# A nanobody against an archaeal DDE domain, mutation by mutation

The target is a DDE domain-containing protein from Candidatus Calditenuaceae archaeon HR02, possibly just one domain of it: MFMGFLDGLRTPVPVVLYALFLIDDTEVRLGGSSAWFFIAYEPLERKILGMWLSWTRNQLVVERFLRELVRRFGRHPVYADGGSHYLAACKSLGLEHRV

The starting binder is a 122-residue nanobody: QVQLVESGGGLVQAGGSLRLSCAASGRTLSDYIFGWFRQAPGKERDIVAAIDWSTGSTYYADSVKGRFTISRDNAKNTVYLQMNSLKPEDTAVYYCNAEAPLIIGRPGYDSWGQGTQVTVSS

Co-folded model of the target and the binder:
């Protein structure tokens, strides 16, 4: 049972065992203006999967970021704060949102 | 890389309309979110509207909802901002922006146009 599952992981495929996306964002100052730094992390693999320094913090940016993550790493539950932009983006993409 | 050129700004009376154009040149426009930002004297640059080129999904700042419409024309590689019911408070330099995230195996991107002045007289 365990052995059959692990046999598939030996194939040289770009996909590794990702379990979830941990998304966080923070405001940063750039040249006298505010911007938003988004980071996507997979804590079990201890990998940074993506980042975005965007001038805005809204559903459109979050939805695009998540779409790009899904495209590259497959569909996984999203751990982020309970902000309306994360809730809406996850709903739009059919991703499980966990706070 | 994407180069952006804005046009369509000018002087208009309150209640009037203008359409701004952002001509984009470069490859793979579908990789980007395009945005209109504006900056009035003494203020920070603020988001006005944005569009995801690939999906057509849009975002609007509360101050412009119902008055402004962002759109894109795939054939002309152009993003538009239709501005109706203009107010003196809409006076600013309007900038077009293109953004894309950094994902493993793909570089991120951020580019701005030079801006176009919109002046709304009372």
């Amino acid at each position: 049972m365990f052995m059959g599952f692990l046999d598939g992981l030996r194939t040289p495929v770009p996909v590794v065992l990702y379990a979830l996306f941990l998304i966080d964002d923070t405001e940063v100052r750039l040249g006298g203006s505010s911007a938003w730094f988004f980071i996507a992390y997979e804590p079990l693999e201890r990998k940074i999967l993506g980042m975005w320094l965007s001038w805005t913090r809204n559903q459109l940016v979050v939805e695009r970021f998540l779409r790009e993550l899904v495209r590259r790493f497959g569909r996984h539950p999203v751990y982020a704060d309970g902000g309306s932009h994360y809730l809406a983006a996850c709903k739009s993409l059919g991703l499980e949102h966990r706070v | 890389q994407v180069q952006l050129v804005e046009s369509g700004g000018g002087l208009v009376q309150a209640g009037g309309s203008l359409r701004l154009s952002c001509a984009a040149s470069g490859r793979t426009l579908s990789d980007y979110i395009f945005g209109w930002f504006r900056q009035a004297p003494g203020k920070e640059r603020d988001i006005v509207a944005a569009i995801d080129w690939s999906t057509g999904s849009t975002y609007y700042a509360d101050s412009v909802k119902g008055r402004f419409t962002i759109s894109r024309d795939n054939a002309k590689n152009t993003v538009y901002l239709q501005m109706n019911s203009l107010k003196p408070e809409d006076t600013a330099v309007y900038y077009c922006n293109a953004e894309a995230p950094l994902i493993i195996g793909r570089p991120g991107y951020d580019s701005w146009g030079q801006g176009t002045q919109v002046t709304v007289s009372s």

Every structure and effect described here is a prediction, and none rests on a binding measurement. Numbering is sequential along each chain, not by an antibody scheme. Target residues are labelled as such, and all others belong to the nanobody.

The site spans a target strand, including M51 and W52, the loop after it, with W55 and T56, and a helix that presents nonpolar L60 and F65 alongside charged R64 and E68. The nanobody's CDR3 lies against the strand and helix, CDR1 and CDR2 meet the start of the helix, and the framework covers the loop. Each design is made from and compared with the parent, the best design so far.

## I to Y at position 33

With I to Y at position 33, in CDR1, the design comes out behind in the prediction. I33 packs against target W52, L60, V61 and R64. Tyrosine gains hydrogen bonds to target T56 and N58 but loses R64, suggesting that a compact aliphatic side chain suits this mostly nonpolar patch better.

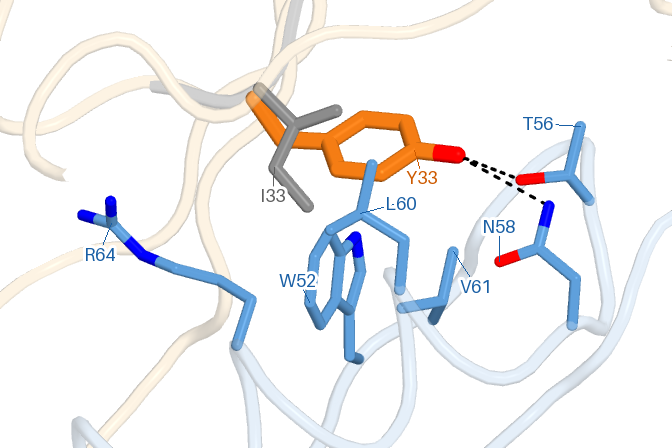
I to Y at position 33 near target W52, L60, V61 and R64, with the old side chain gray, the new one orange and the target's residues blue. Dashes in these pictures mark polar contacts in a single prediction; only those that persist from model to model count as bonds in the text.

## L to T at position 102 and I to F at position 103

Two CDR3 mutations, L to T at 102 and I to F at 103, are together predicted to improve binding. T102 retains leucine's packing and backbone hydrogen bond with target M51. F103 keeps target F65, E68, L69 and R72, and trades target F73 for L49 and G50, while neighboring I104 loses its backbone bond to target L49.

The broad ring may fill the space between strand and helix better, though neither mutation is tested alone. This design becomes the parent.

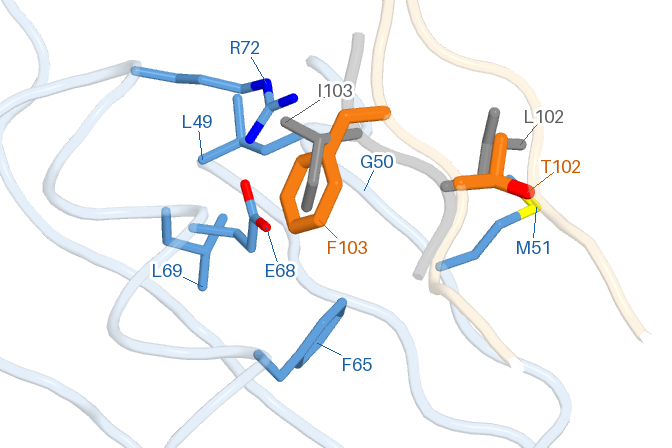
L to T at 102 and I to F at 103, with target L49, M51, F65 and L69.

## D to T at position 110

Changing D to T at position 110, late in CDR3, makes the modelled interface deteriorate sharply. Aspartate hydrogen-bonds to target W55, whereas threonine only packs against it. The nanobody shifts, losing the I33 contact with target W52, the F37 contact with target W55 and the E44 salt bridge to target R29. The hydrogen bond may help hold the orientation.

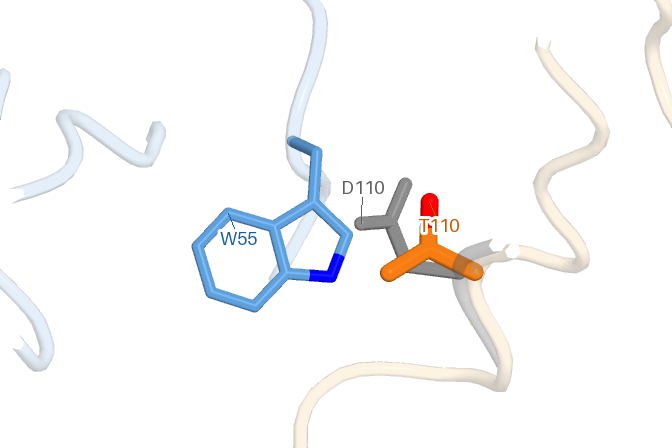
D to T at 110 beside target W55, with the two binders superposed.

## Y to H at position 59 and P to V at position 101

Predicted affinity decreases greatly with Y to H at 59 in CDR2 and P to V at 101 in CDR3. H59 still packs against target N58 and L60. Valine, however, leaves proline's place against target W52 and F65 for target S54 and V61, and T102 loses its backbone bond to target M51. This points to a displaced CDR3, although either mutation could contribute.

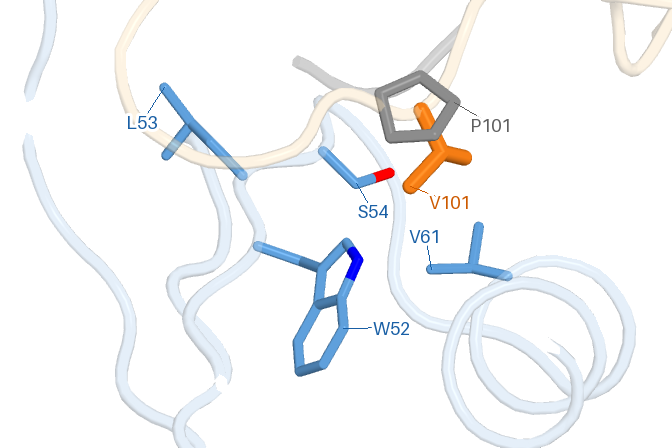
P to V at 101 near target W52, S54 and V61, with the two binders superposed.

## S to G at position 54 and A to W at position 100

The design with S to G at 54 in CDR2 and A to W at 100 in CDR3 falls far behind in the prediction. The original residues only graze target R64 and W52, respectively, and neither replacement makes a lasting contact. I33 and E99 lose contacts with target W52, and P101 leaves target F65, perhaps because tryptophan crowds its neighbors.

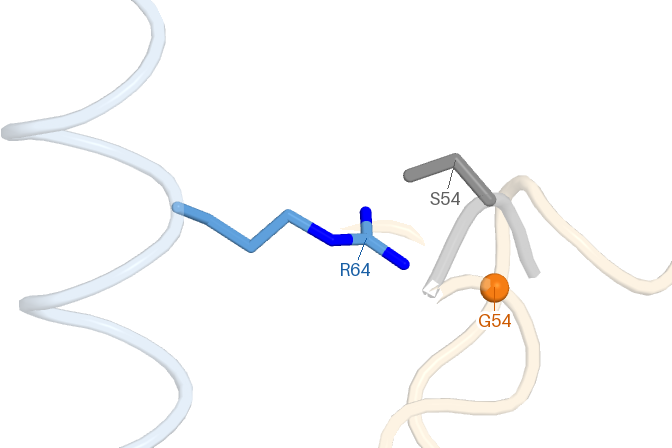
S to G at 54 beside target R64.

## D to E at position 52 and E to Y at position 99

Combining D to E at 52 in CDR2 with E to Y at 99 in CDR3 is predicted to impair binding severely. In the parent, D52 forms a salt bridge with target R64, and E99 hydrogen-bonds to target W52, S54 and the W55 backbone. The variant has no reliable pose to inspect, but tyrosine is unlikely to reproduce a carboxylate's network.

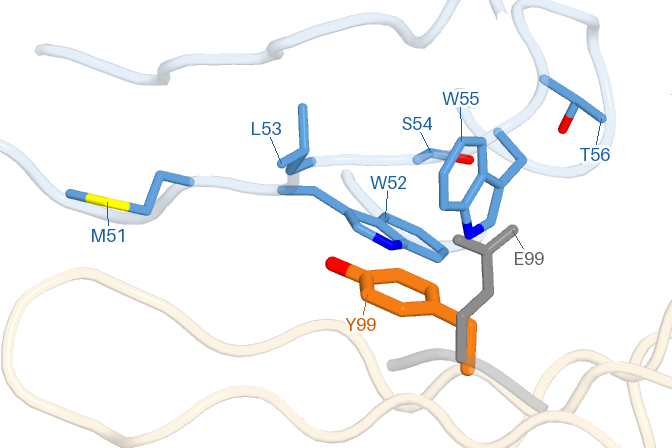
E to Y at 99 near target W52, S54 and W55, overlaid on the parent's pose.

## P to S at position 101

With P to S at 101 alone, the modelled interface deteriorates so much that the nanobody cannot be placed with confidence. Proline offers a nonpolar ring to target W52 and F65 and also restricts the CDR3 backbone. Small, polar serine does neither, and both losses may matter.

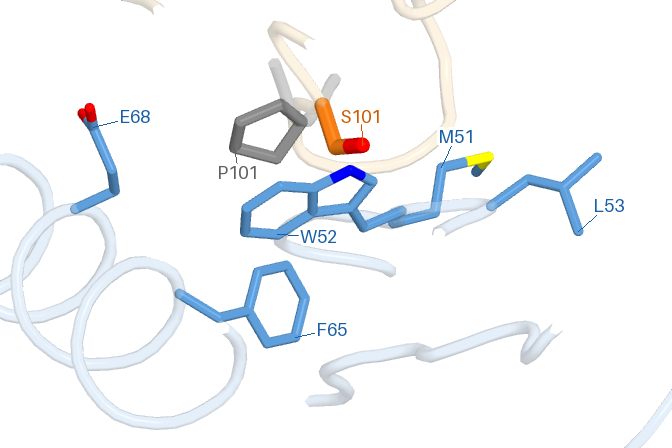
P to S at 101 near target W52 and F65, overlaid on the parent's pose.

## S to G at position 57

S to G at 57, in CDR2, decreases predicted affinity. Serine lightly touches target L60 and E63, and glycine only L60. Farther away, I33 and E99 lose contacts with target W52 while F103 gains one. Glycine may loosen the loop, but the local contacts explain little.

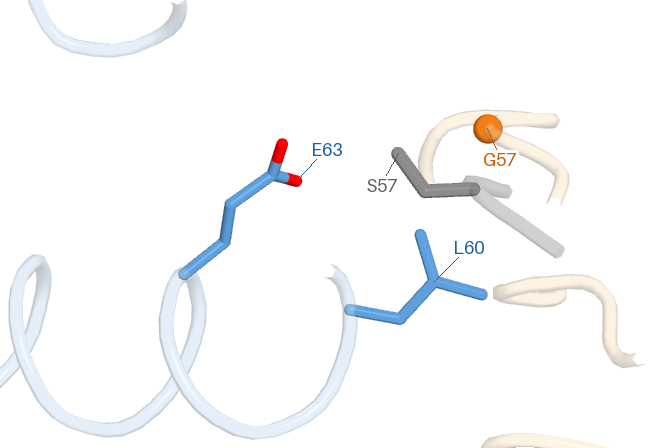
S to G at 57 beside target L60 and E63.

## S to R at position 54 and P to V at position 101

Pairing S to R at 54 with P to V at 101 puts the design far behind in the prediction, without a dependable pose. Arginine would bring a positive charge close to target R64, and valine again removes the proline ring from target W52 and F65. Their effects cannot be separated.

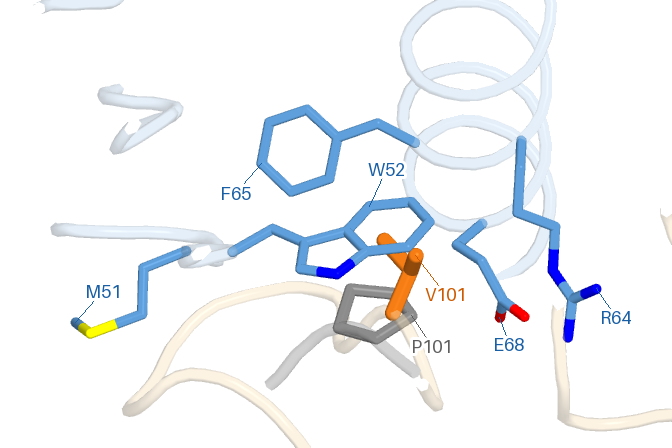
P to V at 101 near target W52 and F65, overlaid on the parent's pose.

## S to N at position 30 and D to G at position 52

S to N at 30 in CDR1, together with D to G at 52, causes a large decrease in predicted affinity. The backbone hydrogen bond from position 30 to target R64 disappears, as does the salt bridge from 52. D31 pairs with that arginine instead, evidently without compensating, and R106 loses its salt bridge to target E68.

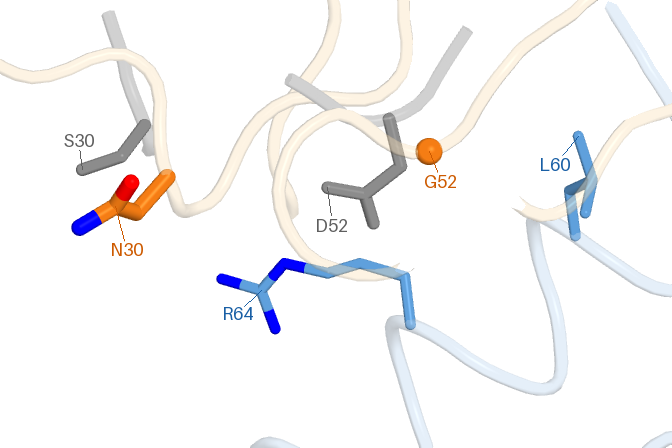
S to N at 30 and D to G at 52, with target L60 and R64.

## D to Y at position 52 and D to L at position 110

Replacing D with Y at 52 and D with L at 110 is predicted to impair binding greatly, and no trustworthy pose emerges. Tyrosine cannot form the salt bridge to target R64, and leucine's side chain cannot hydrogen-bond to target W55. Two widely separated polar anchors are probably lost at once.

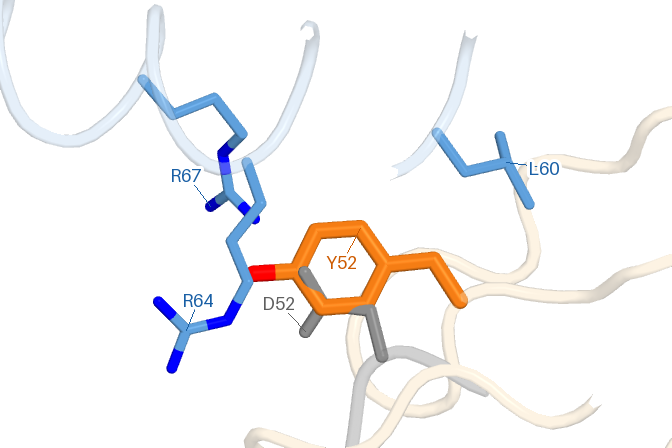
D to Y at 52 near target L60, R64 and R67.

## S to N at position 57 and Y to N at position 59

After S to N at 57 and Y to N at 59, both in CDR2, the modelled interface deteriorates markedly. N57 gains a hydrogen bond to target E63, but N59 keeps only L60 of tyrosine's partners, target N58 and L60. Contacts with target W52 and F65 also thin out. An exposed hydrogen bond, competing with water, may be poor payment for the lost packing.

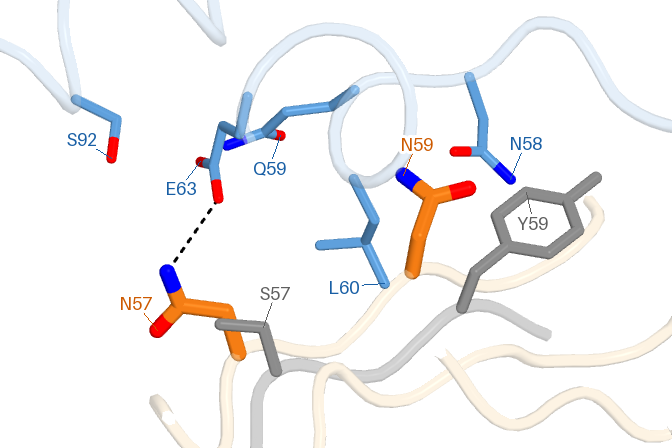
S to N at 57 and Y to N at 59, with target N58, L60 and E63.

## Y to F at position 59 and I to A at position 104

Y to F at 59 with I to A at 104 in CDR3 comes out behind in the prediction. F59 preserves the packing against target N58 and L60. I104 brushes target K47, I48, L49 and R72, whereas alanine brushes only target M51. The nanobody shifts much as it does with T110, though these small local changes do not show why.

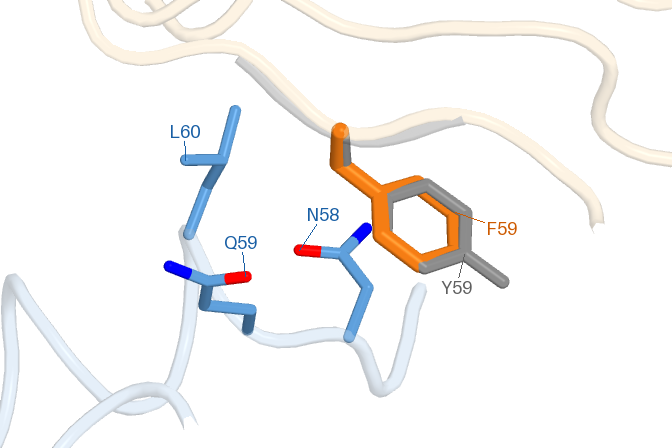
Y to F at 59 beside target N58 and L60, with the two binders superposed.

## A to F at position 100

For A to F at 100, predicted affinity decreases steeply and the pose becomes uncertain. Alanine sits at the edge of target W52, between the contacting residues E99 and P101. Together with the tryptophan design, this suggests little room for a rigid aromatic ring.

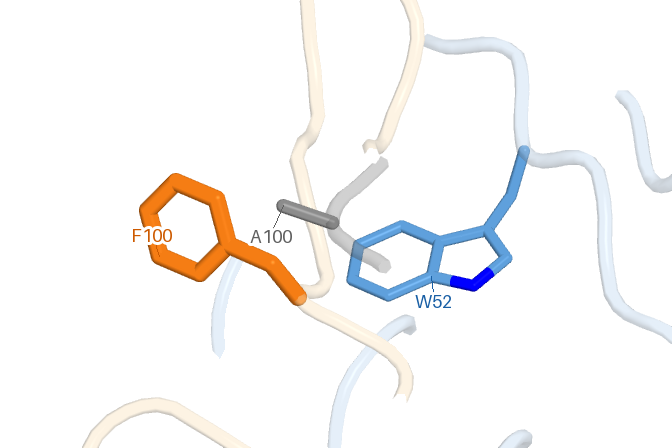
A to F at 100 beside target W52.

## E to F at position 99

E to F at 99 is predicted to impair binding severely, leaving no credible pose. Phenylalanine cannot make glutamate's hydrogen bonds to target W52, S54 and the W55 backbone. Despite the nearby tryptophans, this spot appears to need a polar acceptor.

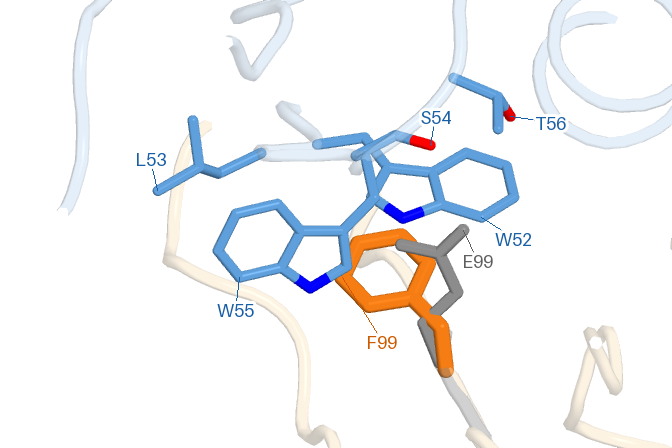
E to F at 99 near target W52, S54 and W55, overlaid on the parent's pose.

## A to R at position 100 and P to Y at position 101

The modelled interface deteriorates with A to R at 100 and P to Y at 101. Arginine, like alanine, only skims target W52, and its flexibility may let it avoid crowding. Y101 keeps target W52 but exchanges target F65 for E68, which loses its salt bridge with R106. The ring may be displacing that pairing.

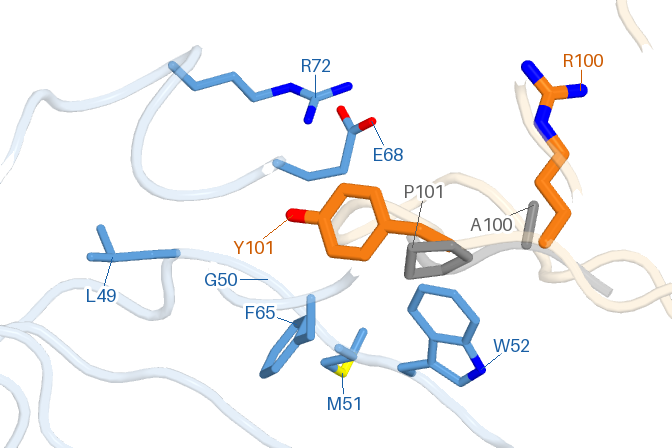
A to R at 100 and P to Y at 101, with target W52, F65 and E68.

## N to I at position 97

N to I at 97, at the base of CDR3, is predicted to impair binding. Asparagine makes marginal contact with target W55, and isoleucine packs against it. No contact is lost, so the contacts do not explain this result.

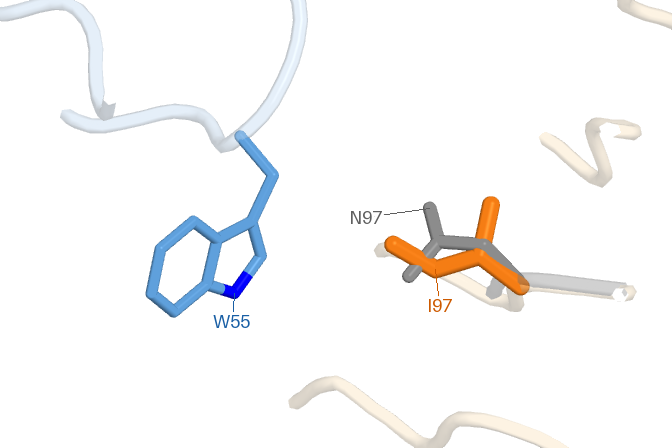
N to I at 97 beside target W55, with the two binders superposed.

## D to M at position 110

With D to M at 110, predicted affinity decreases, though less than with threonine. Packing again replaces the hydrogen bond to target W55, and the nanobody shifts, losing the same I33, F37 and E44 contacts. The repetition suggests that nonpolar contact cannot stand in for this aspartate.

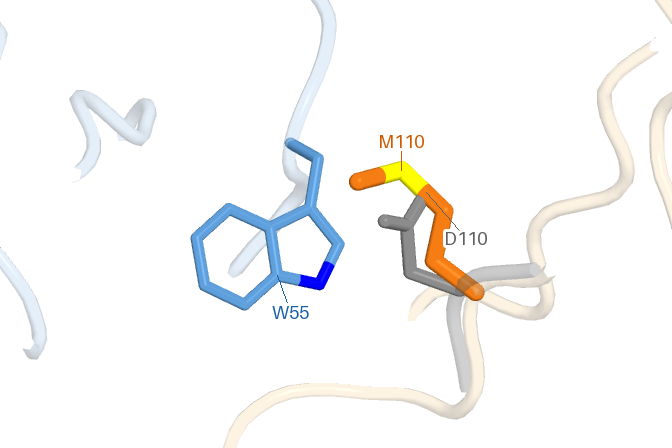
D to M at 110 beside target W55, with the two binders superposed.

## I to P at position 104

With I to P at 104, the modelled interface improves. Both residues touch the target only lightly: isoleucine at target K47, I48, L49 and R72, and proline at target L49, R72 and F73. Contacts therefore offer little explanation, but proline may steady the loop beside F103. This mutation is kept.

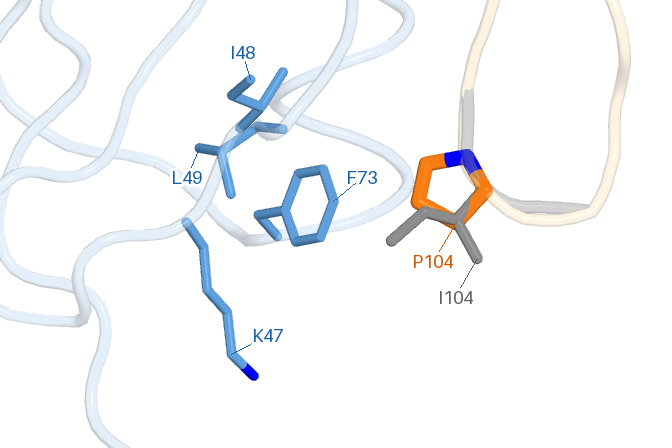
I to P at 104 near target K47, I48, L49 and F73.

## The final design

The best design carries L to T at 102, I to F at 103 and I to P at 104. It comes out far ahead of the starting nanobody in the prediction, although confidence in its modelled interface is only moderate.

Its sequence is: QVQLVESGGGLVQAGGSLRLSCAASGRTLSDYIFGWFRQAPGKERDIVAAIDWSTGSTYYADSVKGRFTISRDNAKNTVYLQMNSLKPEDTAVYYCNAEAPTFPGRPGYDSWGQGTQVTVSS

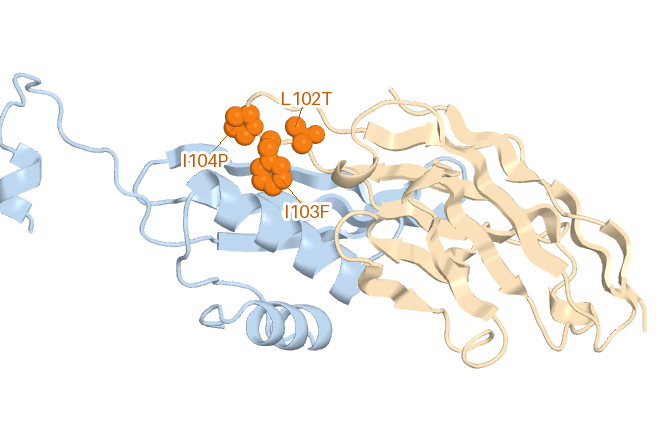
The final complex, with the target pale blue, the nanobody pale orange and the side chains that differ from the start as orange spheres.

## What this target wants from a binder

The predictions favor a CDR3 fitted between the target's strand and helix: small A100, proline at 101 against target W52 and F65, a backbone bond from 102 to target M51, and proline at 104. Phenylalanine at 103, against target F65 and L69, is favored in combination with T102.

Around this core, they favor acidic side chains: E99 at target S54 and the W55 backbone, D110 at target W55 and, on the evidence of paired mutations only, D52 at target R64. Aliphatic I33 and aromatic Y59 cover target L60. Framework F37 and W112 pack against target W55, and E44 pairs with target R29, but none of these is tested.

The predictions argue against aromatic rings at 99 or 100, replacing P101, glycine in CDR2, and trading polar residues near target W55 for nonpolar packing. An added contact is not enough by itself, since several designs gain one and still come out behind in the prediction.